Interviewer: A binder has to pay for stripping water from its target, by burying nonpolar surface and finding new partners for the polar groups it covers. Here the surface mixes helix, strand and loop, and belongs to UDP-glucose 4-epimerase from Bacillota.

The target sequence is: MKKANTYLFKKQILESKEITVTDSNMTRFMMTLSEAVDLTLEACVRAQGGEIFVLKMPVICLKDLVDVTIEEVSKKYNVNSEEIKIKEIGLRPGEKLYEELMTCEESKNAVELDRMFVIPSLYSNKFSGENEGAPLAKVQNYSSHNQIPLTKQELKELILKEEII

The starting minibinder, of 66 residues, is: MEKEAEPFATNPEELLEELEELEKQGIDEVSGFFVFIKNNGGSEIRAPKESADIKILKEKIKEFLK

The two are predicted to dock like this:
């Protein structure tokens, strides 16, 4: 996975005033570095062997990410946002409009914690220790295209909190 | 640098040590640090891979271990 798309967009705005976008309808799961580190370390503490820890992440729409990035970079670097062109280049071979986090089949045995799902070992459906008694996850396909994305305002707040721009 | 140095560790202390070694080699970013594999039993973490600055990652791990 390449670095955050906002960094690439920032560079394109400042150097050429033309942003290349794969497909504006694309959705992705997005997680801040701080949150990803915290949750990864929590999973390390919880692990007993054979589990899959699936981190919960908000969804973003690429169109909104582009819009927010243009707005914030233009403001910060005093660039005329009307001069910035957007070129949609289409999906690369094998690239999807969305990401899959957990399949429906996997969710049948997953438990739901506050910030993550836990899929048990293939050789045991019984939990013990830190995950005992947690409620079962809803049985469904967990994909970025079937979740409500962050609003532009929520996405702006996330980007500014991480000081990406 | 994106494909080099996917850190591999079974606990936060080992991860910190690995990151310090990578930093000694002149590496300042790692990718895939969110993938955790527990050697015994094979636990795994499913998250998008992100590139991260080693100095920032070390600070967060140290805070976690406090």
């Amino acid at each position: 996975m390449k670095k955050a798309n906002t960094y690439l967009f920032k560079k394109q705005i400042l150097e050429s005033k033309e942003i290349t976008v794969t497909d504006s309808n694309m959705t992705r799961f997005m997680m801040t570095l701080s949150e990803a580190v915290d949750l990864t370390l929590e999973a390390c503490v919880r692990a007993q062997g054979g589990e899959i820890f699936v981190l919960k992440m908000p969804v973003i729409c690429l169109k909104d990410l582009v819009d927010v990035t243009i707005e914030e970079v233009s403001k910060k670097y005093n660039v005329n946002s009307e001069e910035i062109k957007i070129k949609e280049i289409g999906l690369r071979p094998g690239e999807k409009l969305y990401e899959e986090l957990m399949t429906c089949e996997e969710s049948k045995n997953a438990v739901e914690l506050d910030r993550m799902f836990v899929i048990p070992s293939l050789y045991s459906n019984k939990f013990s220790g830190e995950n005992e008694g947690a409620p079962l996850a809803k049985v469904q396909n967990y994909s970025s295209h079937n979740q409500i994305p962050l609003t532009k305002q929520e996405l702006k707040e996330l980007i500014l909190k991480e000081e990406i721009i | 640098m994106e494909k080099e140095a996917e850190p591999f560790a079974t606990n936060p202390e080992e991860l910190l040590e690995e990151l310090e070694e990578l930093e000694k080699q002149g590496i300042d970013e790692v990718s895939g640090f969110f993938v955790f594999i527990k050697n015994n039993g094979g636990s795994e973490i499913r998250a998008p891979k992100e590139s991260a600055d080693i100095k920032i990652l070390k600070e967060k791990i140290k805070e976690f271990l406090k």

Designer: All the structures and binding effects we discuss are computed estimates, which only experiments could confirm.

Interviewer: The first step is E44F with I45V, in the binder's third strand. The starting design has no reliable placement on the target, so neither old residue has contacts to describe. How would this variant fare against it?

Designer: Likely on par. The model still cannot place the binder, so there is no interface to explain the result. The starting design remains the running best.

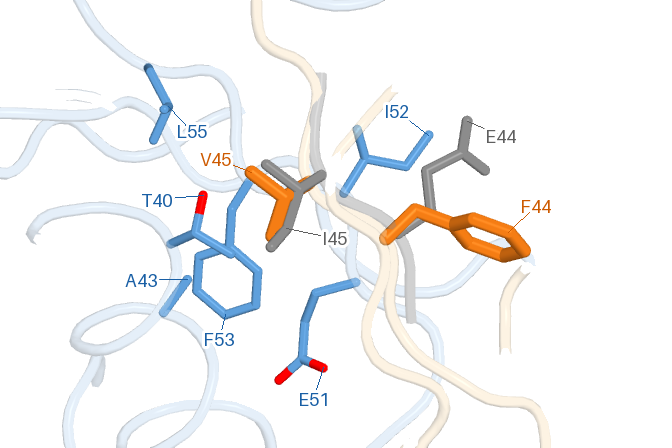
Binder mutations I45V and E44F near target T40, I52, F53 and L55, with old side chains gray, new ones orange and target residues blue. Each close-up shows one of several predicted models, with close polar atoms joined by dashes; some don't hold up in repeat predictions, and the text doesn't count them.

Interviewer: Next come G42A in the third strand and I56M in the second helix, again with no earlier contacts to go on. Is this variant worth synthesizing for tighter binding?

Designer: Yes, it is predicted to bind better, and it now takes a definite position. Binder A42 makes a backbone hydrogen bond with target G50, while M56 rests against target L33. Replacing glycine may steady the strand, and methionine may suit the nonpolar leucine, but their effects cannot be separated. Both carry forward.

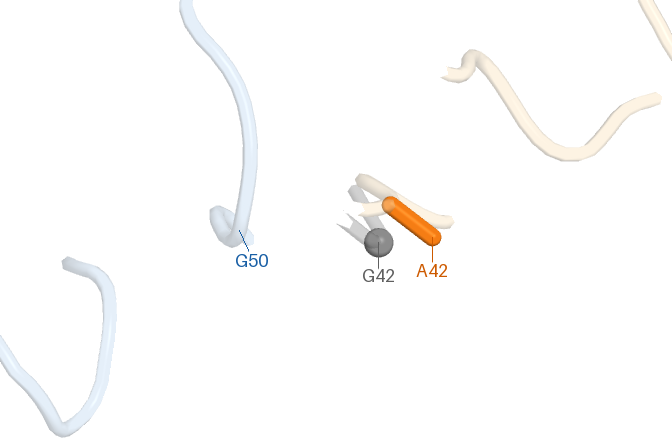
Binder mutation G42A beside target G50.

Interviewer: Now I45V and K49Y. Binder I45 lies against target T40, F53 and L55, while K49, in a loop, has no lasting contact. True or false: this variant binds less tightly than the running best.

Designer: False; it is predicted to bind more tightly. V45 keeps target T40 and L55. Y49 settles against target K2, M31, T32, L33 and A36, and hydrogen bonds to the backbone of M31 and L33. A ring tipped with a hydroxyl plausibly suits that mix of nonpolar surface and exposed backbone, though valine may contribute too. Both are kept.

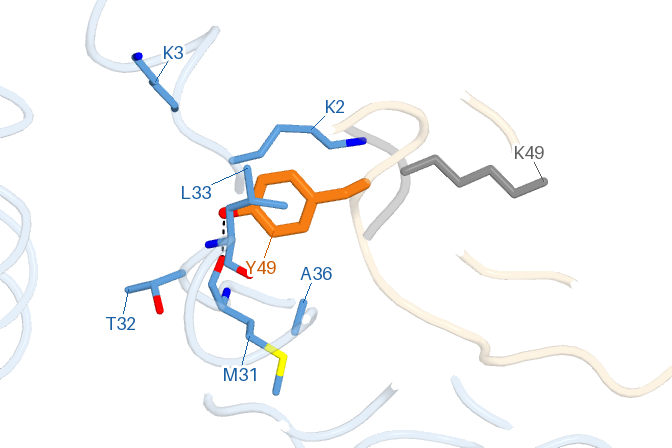
Binder mutation K49Y among target K2, M31, T32, L33 and A36.

Interviewer: Take E2P, G41K and K60R. Binder loop residue E2 has no steady partner, and strand residue G41 grazes target G49 and G50. K60, in the second helix, touches target V37, hydrogen bonds to S34 and forms a salt bridge with D38. Is this a poorer binder?

Designer: No, it is predicted to be far better. K41 rests on target G49, and R60 keeps the packing and salt bridge, though not the S34 hydrogen bond. P2 makes no steady contact. Replacing another glycine may firm up the strand, but no single mutation can take the credit. All three join the running best.

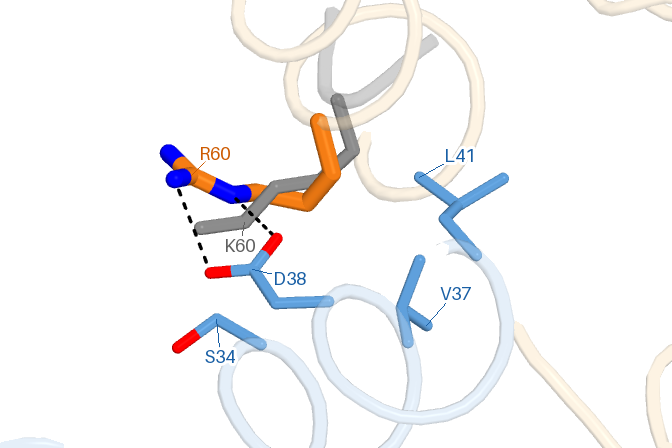
Binder mutation K60R near target S34, V37, D38 and L41.

Interviewer: Consider F33A, K38A and D53P. Binder loop residue F33 covers target V37, T40 and L41. K38, in the second strand, touches target A47 and Q48 and hydrogen bonds to the backbone of C44 and A47. D53, in the fourth strand, brushes target L33. Can these be regarded as beneficial?

Designer: No, they are predicted to be strongly detrimental. A33 loses hold of the target helix, A38 loses the hydrogen bonds, and P53 stays marginal. Binder F34 and F36 also shed contacts. The alanines are probably too short to do the old jobs, and proline may disturb its strand.

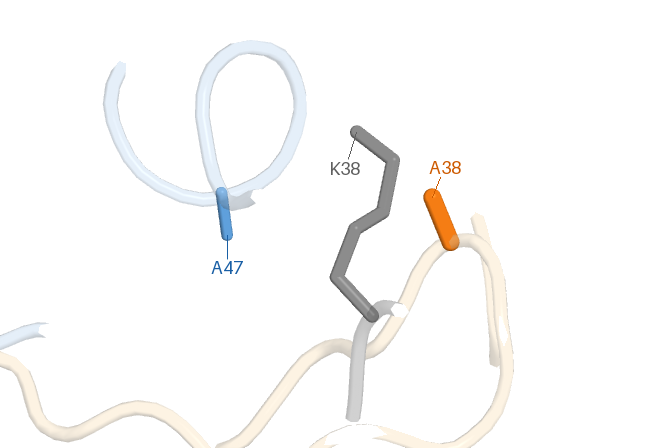
Binder mutation K38A near target A47, with the old binder laid onto the new pose.

Interviewer: What about F33M, K38P and E44H? F33 and K38 start with those same contacts, while binder E44 pairs its backbone with target E51 and F53 and touches I52. Is binding preserved, improved or reduced?

Designer: Greatly reduced, in the prediction. M33 finds no steady contact despite being nonpolar, which suggests that phenylalanine's shape matters. P38 touches target A47, Q48 and G49 but cannot donate hydrogen bonds. H44 keeps the backbone pairing and loses target I52. Any of these could contribute, and none is kept.

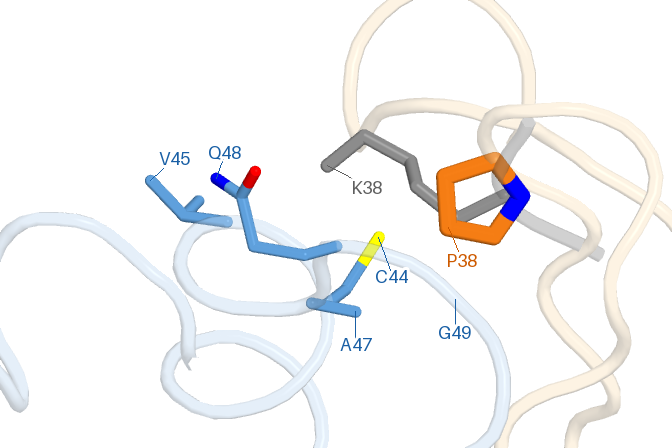
Binder mutation K38P near target C44, A47, Q48 and G49.

Interviewer: Suppose the binder carries A5T, K41R and A42K. Its loop residue A5 has no regular partner, K41 touches target G49, and A42 bonds to the backbone of target G50. How would it fare?

Designer: Likely better than the running best. R41 reaches target Y123 as well as G49, perhaps because arginine's flat guanidinium group sits well against an aromatic ring. K42 keeps the backbone bond, and T5 makes no lasting contact. Arginine's share is not isolated, and all three carry forward.

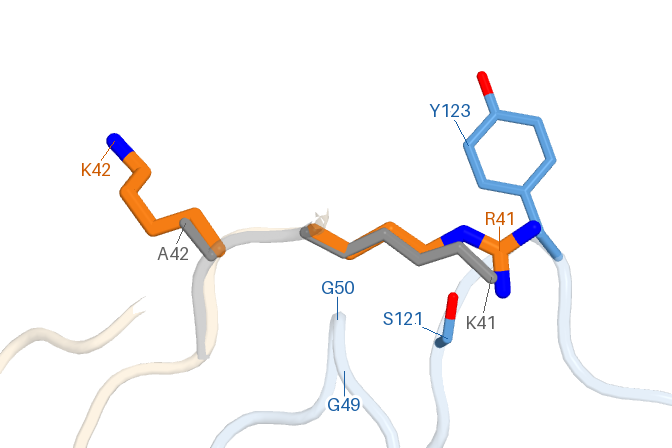
Binder mutations K41R and A42K near target G49, G50, S121 and Y123.

Interviewer: Next are F34D, S43N and K62R. Binder loop residue F34 lies on target A36 and T40. S43, in the third strand, hydrogen bonds to target E51 and the backbone of G50 and E51. Helix residue K62 has no steady partner. Is this worth making for tighter binding?

Designer: No, it is expected to bind worse. D34 loses the helix contacts, plausibly because a carboxylate suits that largely nonpolar patch poorly. N43 keeps the backbone bonds and touches target G49, but gives up the additional bond to E51. R62 stays unengaged. The running best stands.

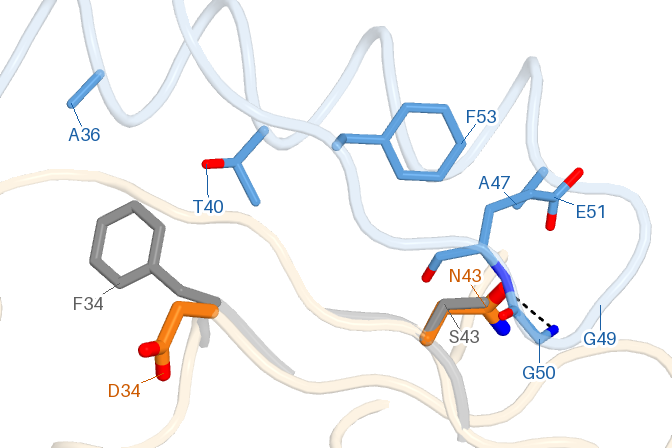
Binder mutations S43N and F34D with target A36, T40, G49, G50 and E51.

Interviewer: Now F33A, R41K and F64I. Binder F33 covers target V37, T40 and L41, and R41 touches target G49 and Y123. F64, in the second helix, meets target L41, E42 and V45. True or false: this variant binds less tightly.

Designer: True, and by a large predicted margin. A33 disengages, K41 loses target Y123, and I64 retains only target L41. Removing two rings probably leaves the target helix poorly covered, although the lysine may also cost something.

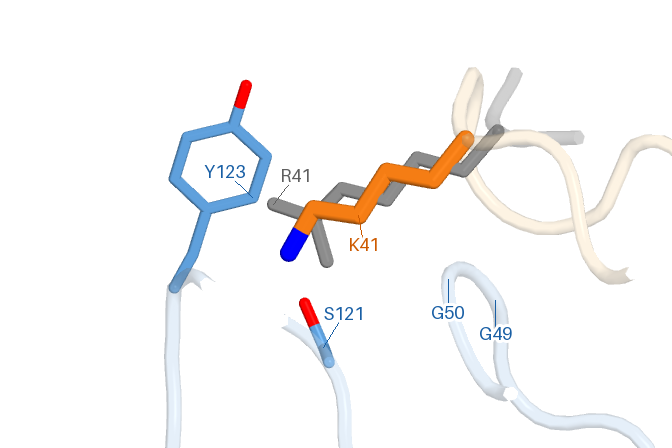
Binder mutation R41K near target G49 and Y123.

Interviewer: Take T10I, S43R and E44Q. Binder loop residue T10 touches target C44, S43 bonds to target G50 and E51, and E44 pairs with target E51 and F53. Is this a poorer binder than the running best?

Designer: Yes, far poorer by prediction. The model no longer places it with confidence, so no new contacts explain the loss. One possibility is that arginine is too bulky for serine's place and upsets the strand pairing.

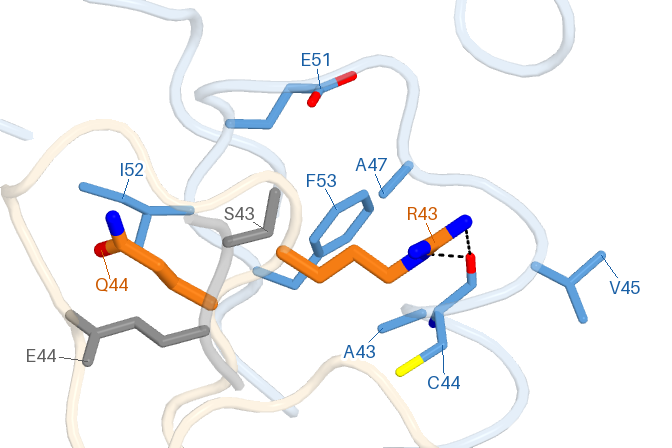
Binder mutations S43R and E44Q with target C44, E51, I52 and F53.

Interviewer: Consider F36H, S43H and Y49W. Binder F36, in the second strand, contacts target C44, A47 and F53, and S43 has its bonds to target G50 and E51. Y49 lies on target M31, T32, L33 and A36, bonding to backbone there. Are these beneficial for engagement?

Designer: No, the computed effect is severely detrimental. H36 only skims target C44 and A47. H43 contacts target C44, A47 and F53 but lacks serine's hydrogen bonds. W49 keeps target L33 and A36 without the backbone bonds. The inference is that one aromatic ring does not readily substitute for another here.

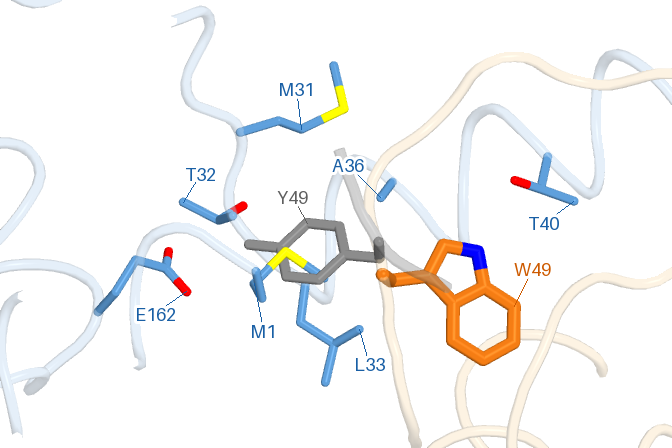
Binder mutation Y49W near target M31, T32, L33 and A36.

Interviewer: Then K38S, Y49I and R60N. Binder K38 bonds to the backbone of target C44 and A47, Y49 to that of target M31 and L33, and R60 touches target V37 and pairs with D38. Is binding preserved, improved or reduced?

Designer: Predicted binding is sharply reduced. S38 loses the bond to target C44, I49 touches only target A36, and N60 meets target S34 and V37 without a salt bridge. These shorter side chains seem to lack the reach or the polar groups needed, so the running best is unchanged.

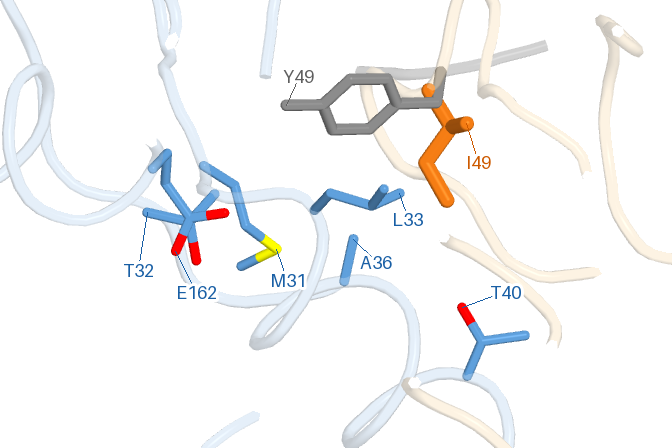
Binder mutation Y49I near target M31, L33, A36 and T40.

Interviewer: Suppose it carries R41K and P48A. Binder R41 touches target G49 and Y123, and loop residue P48 sits against target M31 and M57. How would that compare?

Designer: Likely far worse than the running best. K41 again loses target Y123, and A48 trades target M31 for F29 while keeping M57. Binder F33 also loses target T40 and L41. Proline may hold the loop in a shape that seats the wider interface, though this pair cannot establish that.

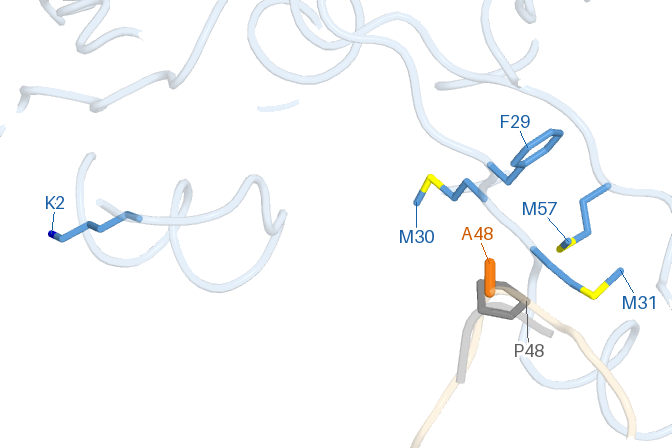
Binder mutation P48A near target F29, M31 and M57.

Interviewer: What about P48A with V35L? Binder P48 starts on target M31 and M57, while V35, in the second strand, has no persistent target contact. Is that worth synthesizing for tighter binding?

Designer: No, it is predicted to bind far worse. A48 makes the same trade, L35 finds no partner, and binder F33 again loses contacts. The repetition strengthens the suspicion about proline, but the larger leucine could also disturb the binder's own packing.

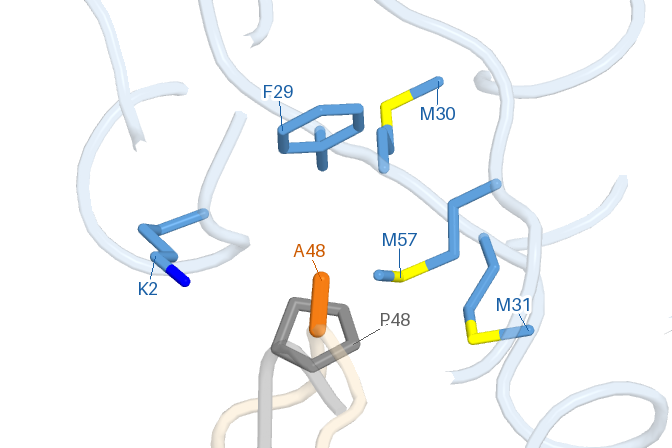
Binder mutation P48A with target K2, F29, M30, M31 and M57.

Interviewer: Now S43N with P48A, changing the serine bonded to target G50 and E51 and the proline against target M31 and M57. True or false: this binds less tightly than the running best.

Designer: True, far less tightly in the model, which cannot settle on a placement. Both mutations have appeared in other weakened variants, but there are no contacts here to apportion the blame.

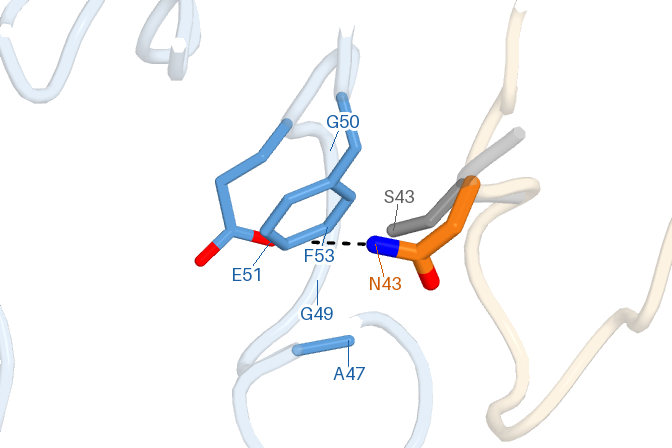
Binder mutation S43N near target G49, G50 and E51.

Interviewer: Take N39I with S43N. Binder loop residue N39 hydrogen bonds to the backbone of target Q48, and S43 bonds to target G50 and E51. Is this a poorer binder?

Designer: Yes, it is predicted to be poorer. I39 touches target Q48, but its side chain cannot hydrogen bond. N43 again keeps its backbone bonds and touches target G49 while losing the extra bond to E51, and binder K42 loses its pairing with target G50. Added packing apparently fails to replace those polar links. Neither mutation is kept.

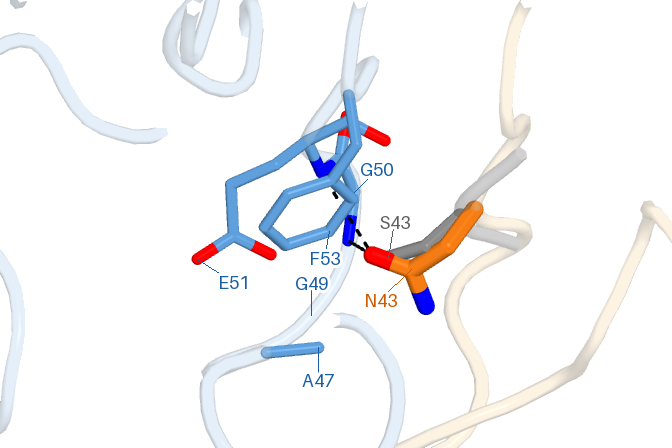
Binder mutation S43N with target A47, G49, G50, E51 and F53.

Interviewer: Which design is best overall?

Designer: The one from the seventh step, carrying E2P, A5T, G41R, G42K, I45V, K49Y, I56M and K60R relative to the start. It is predicted to bind far better than the starting design, with a confidently modelled interface.

Its sequence is: MPKETEPFATNPEELLEELEELEKQGIDEVSGFFVFIKNNRKSEVRAPYESADIKMLKERIKEFLK

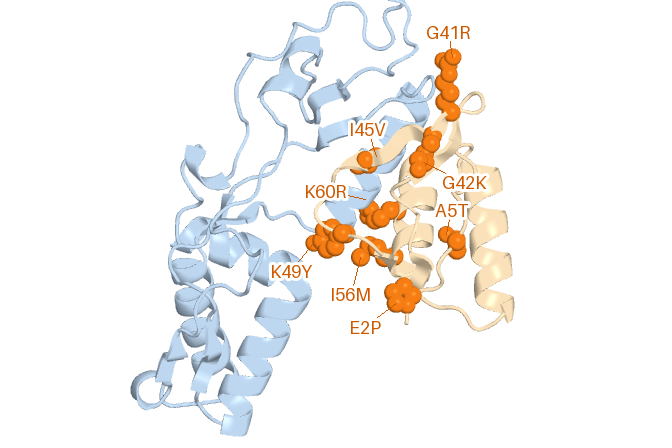
The final complex, with the target pale blue, the binder pale orange and side chains that differ from the start as orange spheres.

Interviewer: So what does this target want from a binder?

Designer: The predictions favor a strand paired with the target's own, through the backbones of binder K42, E44 and R46 against target G50, E51, F53 and L55. Alongside it, they favor nonpolar cover for the target helix: phenylalanines at binder positions 33, 34, 36 and 64, with methionine at 56. In the binder's loop, they favor proline at 48 and tyrosine at 49, which both packs and bonds to the target backbone.

The favored polar contacts come from a small serine at binder position 43, lysine at 38 and asparagine at 39, all bonding to target backbone. Arginine at 41 reaches target Y123, and arginine at 60 pairs with target D38. The predictions argue against shrinking the phenylalanines or making them polar, enlarging the serine, replacing P48 or Y49, and removing those hydrogen bond donors. Because the mutations come in groups, each preference for a single position remains an inference.